# Designing a minibinder against an Enterococcus PIN domain protein

The target is a PIN domain-containing protein from Enterococcus.

Target sequence: MTKYKAKRVVIDTNVILDYLLGRGSKSHQEAIKQIYNSSIYGLCEGVITASTLTDLFYILDGAAGVDARREVKKLIQVHTVLTVTEADCLQALDSTMTDFEDAVLAACAKRNQIDSLVTTNTADFESSGLIVYTVAEFVQQLKRG

Starting binder sequence: MSKLSFDERYEEHAEENQEKSEKAVKKLKDMDYTKKTIIEIISSALDIAFAYYEALGEDEDEDSDEAAAKAEEKKAKIKKRALKLLQ

This is the structural model for those sequences.
Amino acid sequence: MTKYKAKRVVIDTNVILDYLLGRGSKSHQEAIKQIYNSSIYGLCEGVITASTLTDLFYILDGAAGVDARREVKKLIQVHTVLTVTEADCLQALDSTMTDFEDAVLAACAKRNQIDSLVTTNTADFESSGLIVYTVAEFVQQLKRG
Amino acid sequence: MSKLSFDERYEEHAEENQEKSEKAVKKLKDMDYTKKTIIEIISSALDIAFAYYEALGEDEDEDSDEAAAKAEEKKAKIKKRALKLLQ
């Protein structure tokens, strides 16, 4: 019998923000919860970067009713956190991607041999060279293995 | 083998899911989560895992209502045993 093979997936900052700030439809929130729960359980390996955490802290620290320090600690406990290097930034500057931060995320994923990313807007990562999933698409991928 | 029997889909994965559930509970008990939330997390993940096992194979003779009931019973047993770690 083949064991369930956990897929490594980079999680776009906006997916995490939607979850923590309650943004989007009920079905969107449920799908994000399923990815989060699957990562905790070990059905996938949710991956973020150190720069994702600093961006999240900055945004959450300004949000009423959110304990940014507590939320960032929980994210570290649930996810694999990758370093961000000079090489990632240099690769991002050579990228055709419009947004520099997105290009750095994609470069970091590729350097770590992660071929997949989940995002709220696939157009943002269209030219990344990664396999790009919406939140809903990745949940369906988990159910297919 | 093109299709997997019920036992091949669920019984042979039972130890893997028990191990994953127990690891998840141990991780979550050190975080600021209620018991209710921990149960919800484990249940959500088991539903996804069991949806995958269902997709691996379905033979023509399998009663879908009976298979679903057996799957729910197995998920409940895994959860019950893992959640004892919260005691």
């Amino acid at each position: 019998m083949t064991k369930y093979k956990a897929k490594r997936v980079v999680i776009d900052t906006n997916v995490i923000l939607d979850y923590l700030l309650g943004r989007g439809s009920k079905s969107h929130q449920e799908a994000i919860k399923q990815i989060y729960n699957s990562s905790i359980y070990g059905l996938c390996e949710g991956v973020i970067t150190a720069s994702t955490l600093t961006d999240l802290f900055y945004i959450l620290d300004g949000a009423a009713g959110v304990d940014a320090r507590r939320e960032v600690k929980k994210l570290i406990q649930v996810h694999t956190v990758l370093t961000v290097t000079e090489a990632d930034c240099l690769q991002a500057l050579d990228s055709t991607m419009t947004d520099f931060e997105d290009a750095v995320l994609a470069a970091c994923a590729k350097r770590n041999q992660i071929d997949s990313l989940v995002t709220t807007n696939t157009a943002d990562f269209e030219s990344s060279g990664l396999i790009v999933y919406t939140v809903a698409e990745f949940v369906q991928q988990l159910k297919r293995g | 083998m093109s299709k997997l029997s019920f036992d091949e889909r669920y019984e042979e994965h039972a130890e893997e899911n028990q191990e994953k559930s127990e690891k998840a509970v141990k991780k979550l008990k050190d975080m600021d989560y209620t018991k209710k939330t921990i149960i919800e997390i484990i249940s959500s993940a088991l539903d996804i895992a069991f949806a995958y096992y269902e997709a691996l194979g379905e033979d023509e003779d399998e009663d879908s209502d009976e298979a679903a009931a057996k799957a729910e019973e197995k998920k409940a047993k895994i959860k019950k045993r893992a959640l004892k770690l919260l005691q």

Every structure and binding outcome described here is computed, not measured.

## Target Y41 and its surroundings

What does E8V+D32W do to the starting binder? Neither E8 in helix 1 nor D32 in the following loop touches the target steadily. Computed binding goes down, so the starting design remains the current lead. W32 rests against target K73, but binder N17 loses a hydrogen bond to target Y41, which may outweigh that peripheral gain.

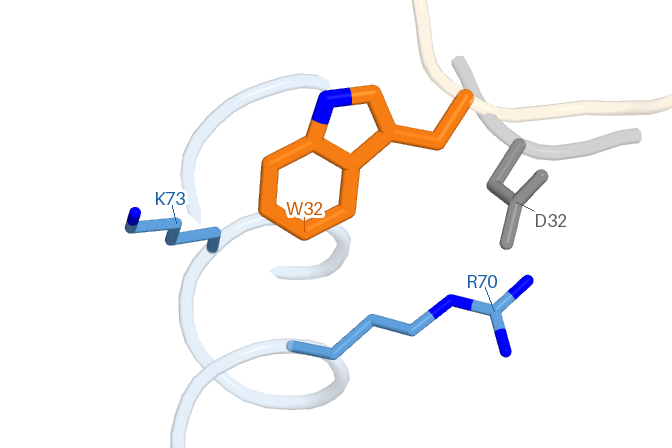
D32W is shown with target R70 and K73, the old side chain in gray, the new one in orange and target residues in blue. Each close-up shows one of several predicted models, with close polar atoms joined by dashes; the text counts only contacts that most of the models share.

How does E40V+L46F fare in helix 2? Binder E40 only grazes target N37, while L46 lies against target Y41. The mutant comes out far behind in the prediction, with no reliable placement on the target. Phenylalanine may crowd Y41, though the loss of the glutamate could also matter.

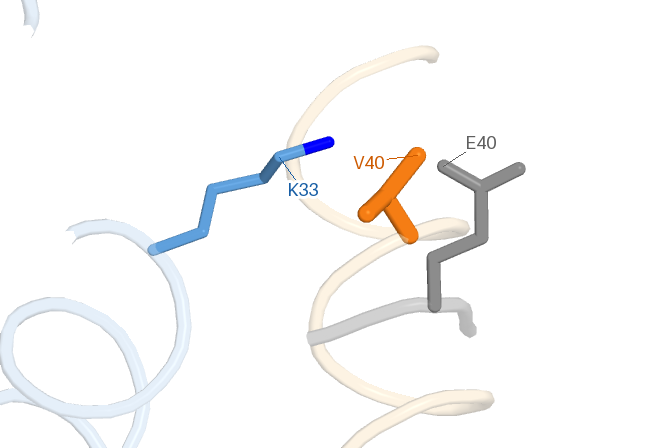
E40V is overlaid on the current lead's pose, near target K33.

What about I42V+A45K, at two binder positions that both touch target Y41? The pair is predicted to be strongly deleterious, and the binding arrangement becomes uncertain. A long, charged lysine probably fits poorly where alanine meets the ring, and valine offers less nonpolar surface than isoleucine.

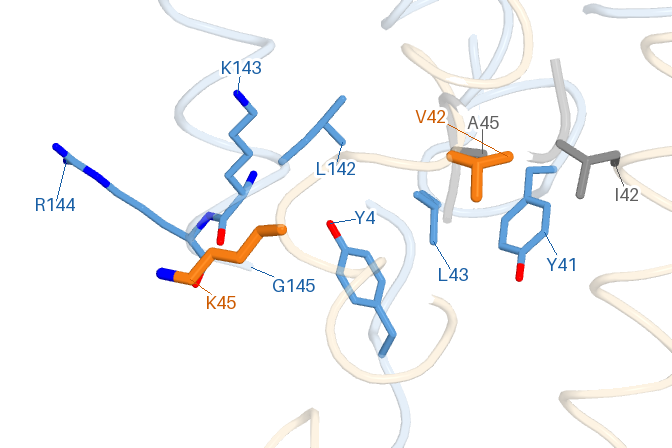
I42V+A45K is overlaid on the current lead's pose, with target residues including Y4, Y41 and L43.

What follows from K20S+K27F in helix 1? Binder K20 lies along target Y41 and hydrogen-bonds to the backbone of target G42, while K27 bonds to that of target Q77. Computed binding drops sharply, leaving no dependable model of the complex. Serine is short and phenylalanine has no donor group, so both backbone bonds are probably forfeited.

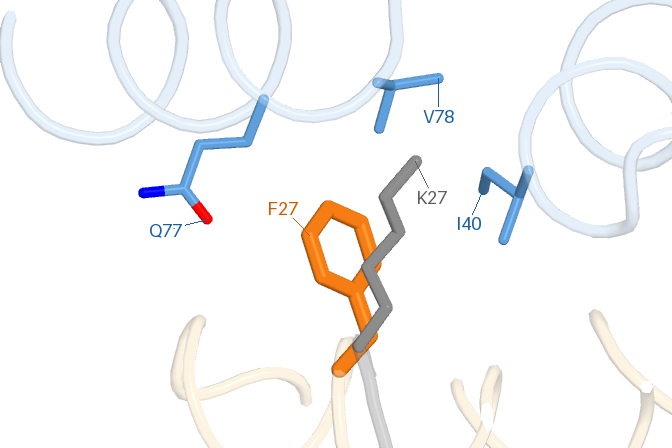
K27F is shown with target I40, Q77 and V78.

How does the complex respond to N17M+I48F? Binder N17 touches and hydrogen-bonds to target Y41, and I48 sits among target Q34, L43, L142 and K143. The modelled interface deteriorates. M17 reaches target L43, but F48 keeps only L142 and K143, and binder S44 loses its hold on target N37. The bulky ring may displace helix 2, although this mutant cannot separate the two substitutions.

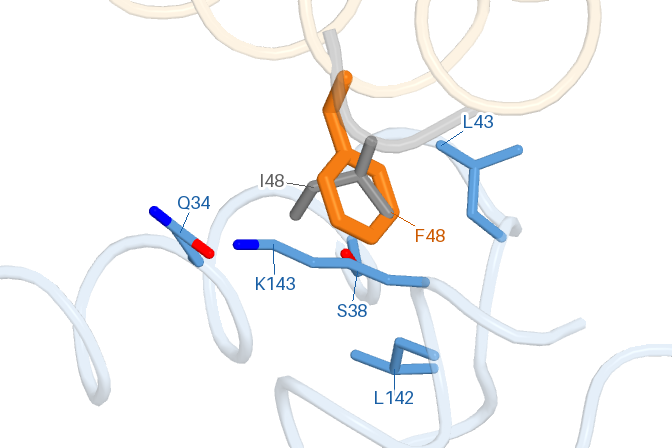
I48F is shown among target Q34, S38, L43, L142 and K143.

What happens with two arginines, E12R+L28R? Binder E12 contacts target M1, and L28 contacts target I40. The pair is predicted to destabilize the complex severely, and the binder has no convincing position. Putting a charge against nonpolar I40 is one plausible cause, and reversing a charge near the target's lysine-rich N-terminus is another.

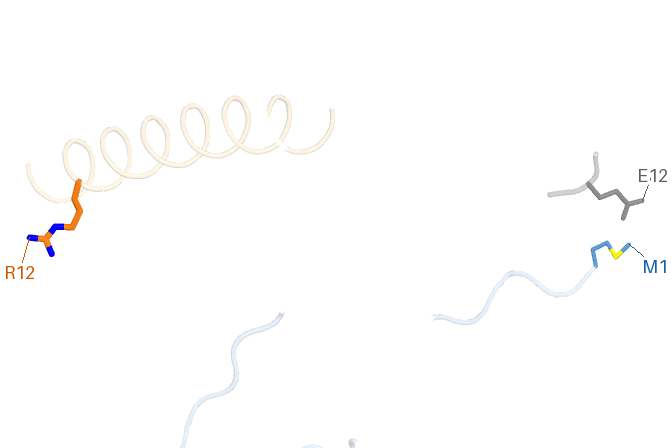
E12R is overlaid on the current lead's pose, beside target M1.

Where does K20Y+I41L land? Binder K20 contacts target Y41 and the G42 backbone, while I41 touches target N37 and I40. This mutant comes out behind in the prediction. L41 keeps the same partners, and Y20 spreads over target Y4, Y41 and L43 but lacks the bond to G42. Broader contact may not make up for that hydrogen bond.

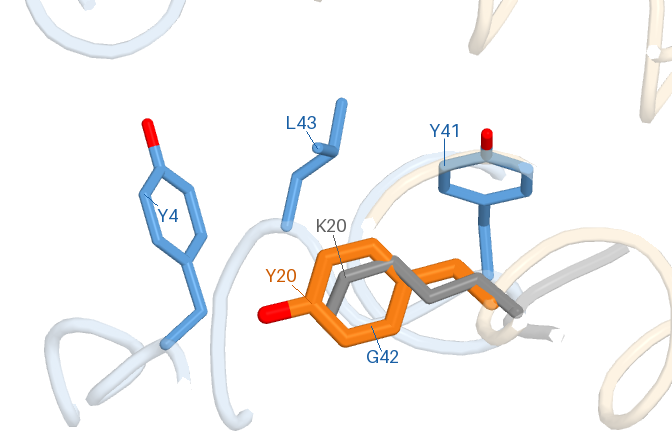
K20Y is shown with target Y4, Y41, G42 and L43.

What is the effect of K27Y+S44H? Binder K27 hydrogen-bonds to the backbone of target Q77, and S44 both touches and bonds to target N37. Computed binding falls steeply, and no trustworthy arrangement emerges. Both new rings can form hydrogen bonds, but their shapes may not suit partners reached by a flexible lysine and a tiny serine.

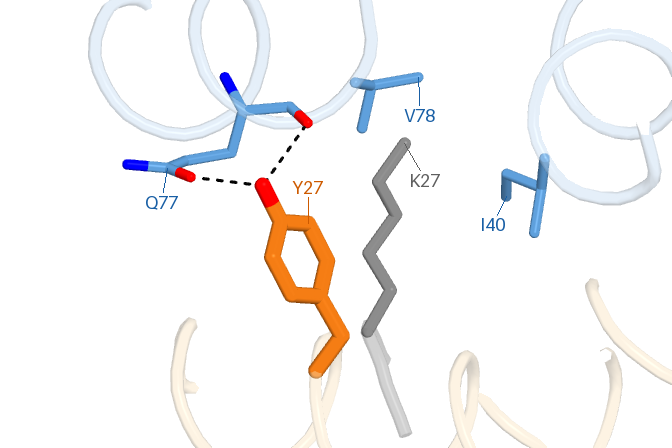
K27Y is shown beside target I40, Q77 and V78.

And E8F+I41R? Binder E8 has no consistent partner, whereas I41 leans on target N37 and I40. The combination is predicted to be highly deleterious, with the binder's position unresolved. Arginine seems the likelier cause, since it brings a charge that is costly to bury up against target I40.

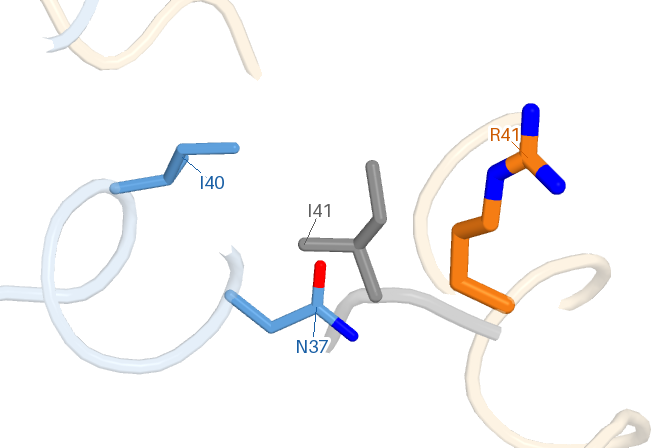
I41R is overlaid on the current lead's pose, with target N37 and I40.

## The target's G42–L43 loop and nearby helices

What does H13Y+K20R change? Binder H13 brushes target T2, and K20 engages target Y41 and G42. Computed binding goes up, and this mutant becomes the current lead. Y13 only skims target L43, while R20 lies across target Y4, Y41, G42 and L43. Binder K27 loses its bond to target Q77. Arginine's flat, charged tip may cover this loop better than lysine does, though Y13 could contribute.

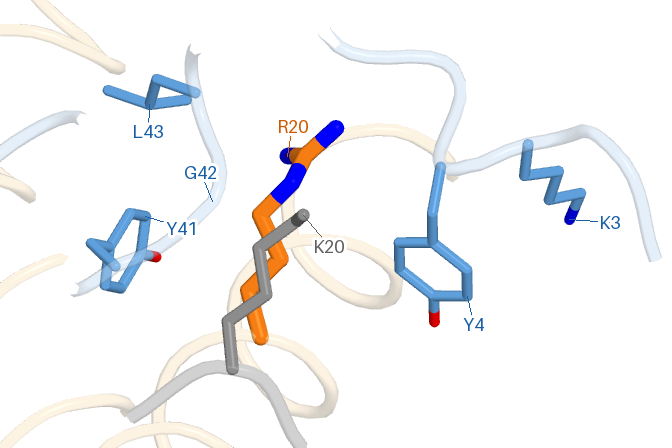
K20R is shown with target K3, Y4, Y41, G42 and L43.

How does E12K+R20L compare? In the current lead, E12 forms a salt bridge with target K3, and R20 spans target Y4 and Y41 through L43. The modelled interface deteriorates. K12 hardly reaches target T2, and L20 retains only Y41 and G42. Binder E19 takes over the pairing with K3, so leucine's shorter reach may be the greater cost.

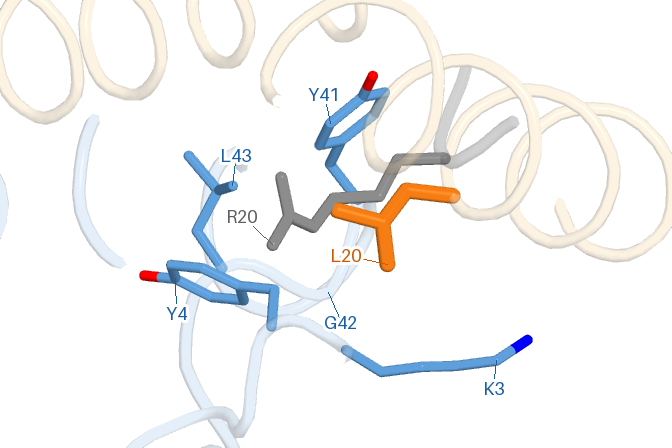
R20L is shown with target K3, Y4, Y41, G42 and L43.

What if two serines are replaced, in S21A+S44Y? Binder S21 hydrogen-bonds to target Y41, and S44 to target N37. The pair is predicted to destabilize the complex. Both bonds disappear, leaving A21 in faint contact with Y41 and Y44 just brushing target E30 and N37. Tyrosine is probably too large to sit where serine meets N37.

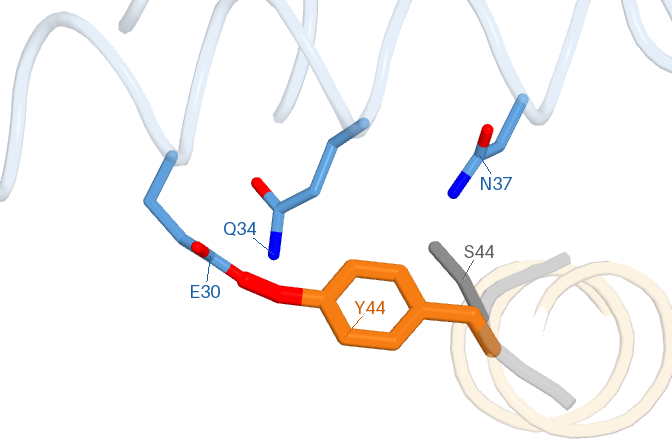
S44Y is shown with target E30, Q34 and N37.

What comes of A49S+A51P in helix 2? Binder A49 touches target L43, and A51 touches target K143. The mutant falls far behind in the prediction. S49 still meets L43, but P51 has no steady partner, binder I48 loses L43, and binder N17 loses part of its grip on target Y41. Proline lacks the backbone NH that a helix relies on, so distortion could explain these scattered losses.

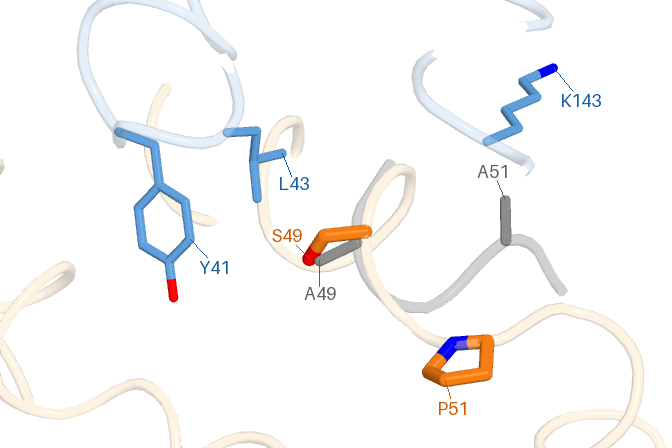
A49S+A51P is shown with target Y41, L43 and K143.

How do two tyrosines, R20Y+I48Y, fare? Binder R20 covers target Y4 and Y41 through L43, and I48 nestles among target Q34, L43, L142 and K143. Computed binding goes down sharply, with no credible docking arrangement. Each position has already carried an aromatic ring in a losing mutant, which suggests a poor fit at one or both.

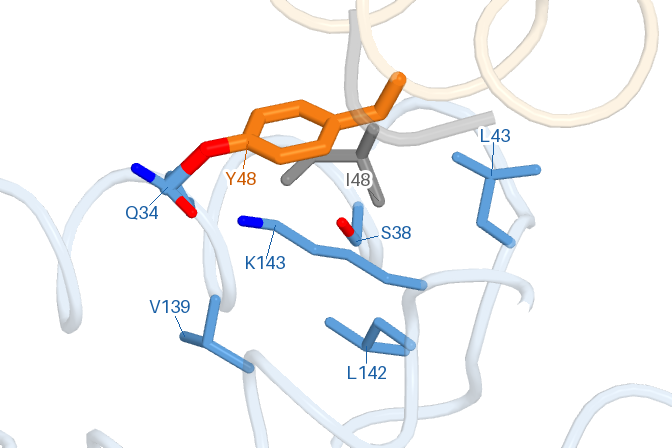
I48Y is shown among target Q34, S38, L43, V139, L142 and K143.

What does N17M+S21A do? Both original binder side chains hydrogen-bond to target Y41. The pair is predicted to be beneficial and joins H13Y+K20R in the current lead. M17 keeps a backbone bond to Y41 and touches target L43, A21 settles against Y41, and binder R20 gains a bond to the backbone of target Y4. Nonpolar packing appears to suit this patch. Each substitution has previously lost alongside a different partner, which casts suspicion on I48F and S44Y.

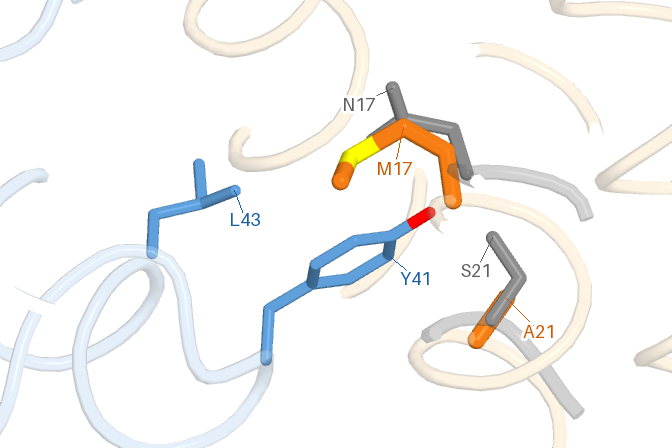
N17M+S21A is shown against target Y41 and L43.

## The target's terminal segments and the I40 edge

What is the result of R9I+R20E? Binder R9 lightly touches target Y4, while R20 now bonds to the backbones of target Y4 and G42 and lies against Y4 and Y41. The modelled interface deteriorates greatly. I9 has no steady contact, E20 keeps only Y41, and binder E12 loses its salt bridge to target K3. Glutamate cannot donate hydrogen bonds to backbone carbonyls as arginine does, which probably contributes.

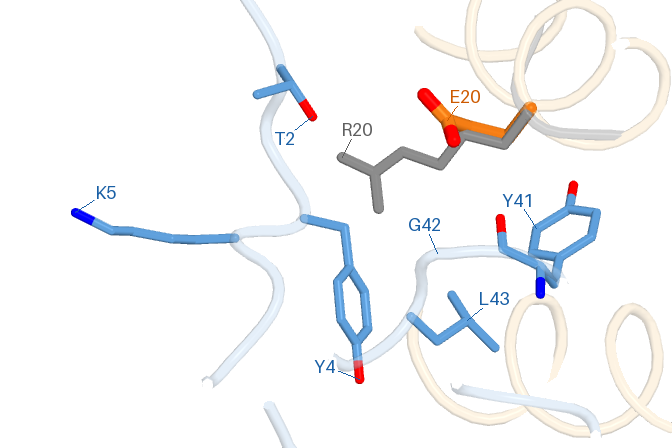
R20E is shown with target T2, Y4, K5, Y41, G42 and L43.

How does added bulk in L4F+A24L play out? Binder L4 grazes target K3, and A24 rests on target I40. Computed binding goes down. L24 touches both I40 and target Y41, but F4 finds no regular partner. Binder E12 also parts from target K3, and E16 from target Y4. The larger leucine might nudge helix 1 away from the target's N-terminus.

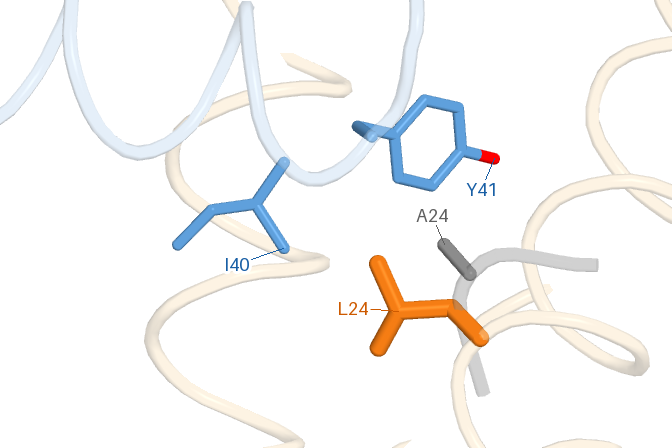
A24L is shown beside target I40 and Y41.

What about Y13M+A51S? In the current lead, Y13 lies against target Y4, and A51 against target K143. The pair is predicted to be deleterious. S51 preserves its contact, but M13 has no lasting one, binder E12 loses its salt bridge, and E16 trades target T2 and Y4 for K3. This pattern suggests that the binder's tyrosine helps position the target's N-terminal segment.

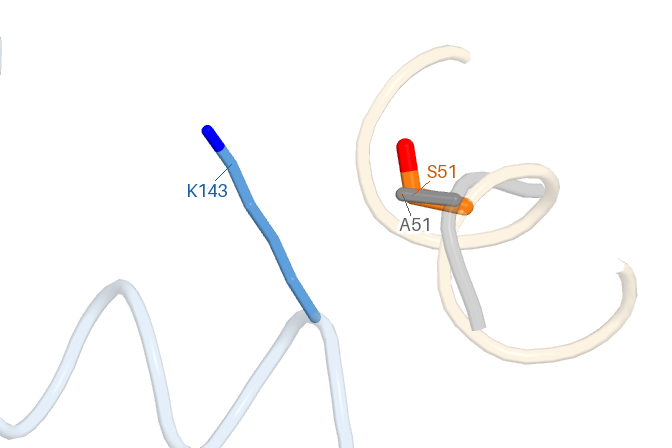
A51S is shown next to target K143.

What happens with E12L+E16D? Binder E12 forms the salt bridge with target K3, and E16 touches target T2 and Y4. The mutant comes out ahead in the prediction and becomes the current lead. L12 rests on T2, while D16 lies against K3 and hydrogen-bonds to the Y4 backbone. Elsewhere, binder A24 gains contact with target Y41. A close fit to the N-terminal segment may be worth more than the salt bridge, though neither substitution is tested alone.

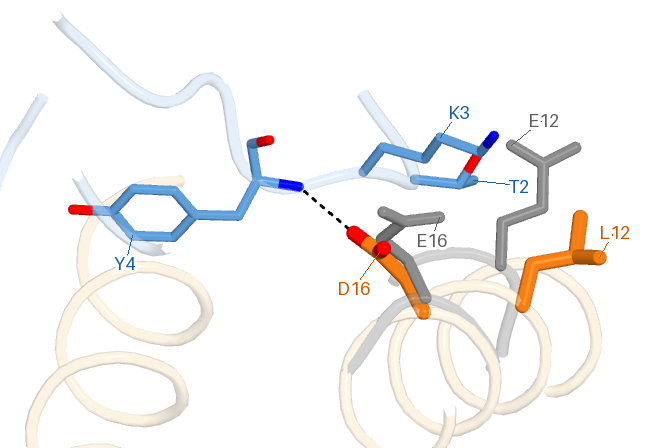
E12L+E16D is shown with target T2, K3 and Y4.

## The whole interface

The best design overall carries E12L+H13Y+E16D+N17M+K20R+S21A, all in helix 1. It comes out far ahead of the starting binder in the prediction, and its interface is modelled with confidence.

Final binder sequence: MSKLSFDERYELYAEDMQERAEKAVKKLKDMDYTKKTIIEIISSALDIAFAYYEALGEDEDEDSDEAAAKAEEKKAKIKKRALKLLQ

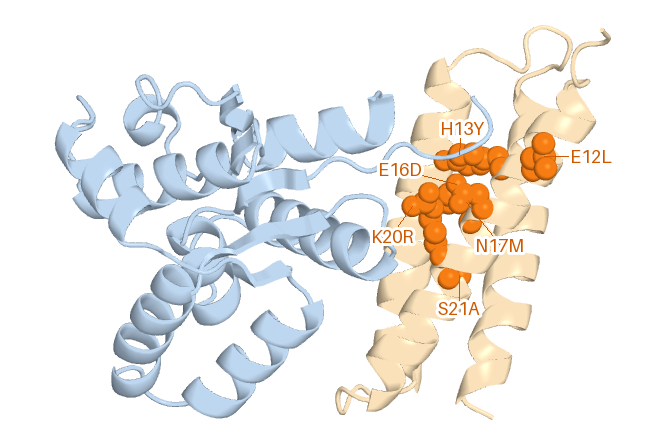
The final complex shows the target in pale blue and the binder in pale orange, with side chains that differ from the start as orange spheres.

The predictions favor a close, mostly nonpolar fit around target I40, Y41 and L43. The binder provides it with small alanines at 21, 24, 45 and 49, flanked by M17, L28, I41, I42 and L46. Helix 2 also uses a small polar S44 for target N37 and a branched, aliphatic I48 between target L43 and L142, while A51 and Y52 meet the target's C-terminal end.

Along the target's loops, the predictions favor side chains that reach the backbone. Binder position 20 appears to need a long, positively charged donor, with arginine bonding to target Y4 and G42. Nonpolar L12, aromatic Y13 and short, acidic D16 together hold target T2 through Y4.

The predictions disfavor mutants with new charges at binder positions 28, 41 or 45, aromatic rings at 27, 44, 46 or 48, proline within helix 2, or an uncharged or acidic residue at 20. Because every mutant carries two substitutions, these preferences for single positions remain inferences.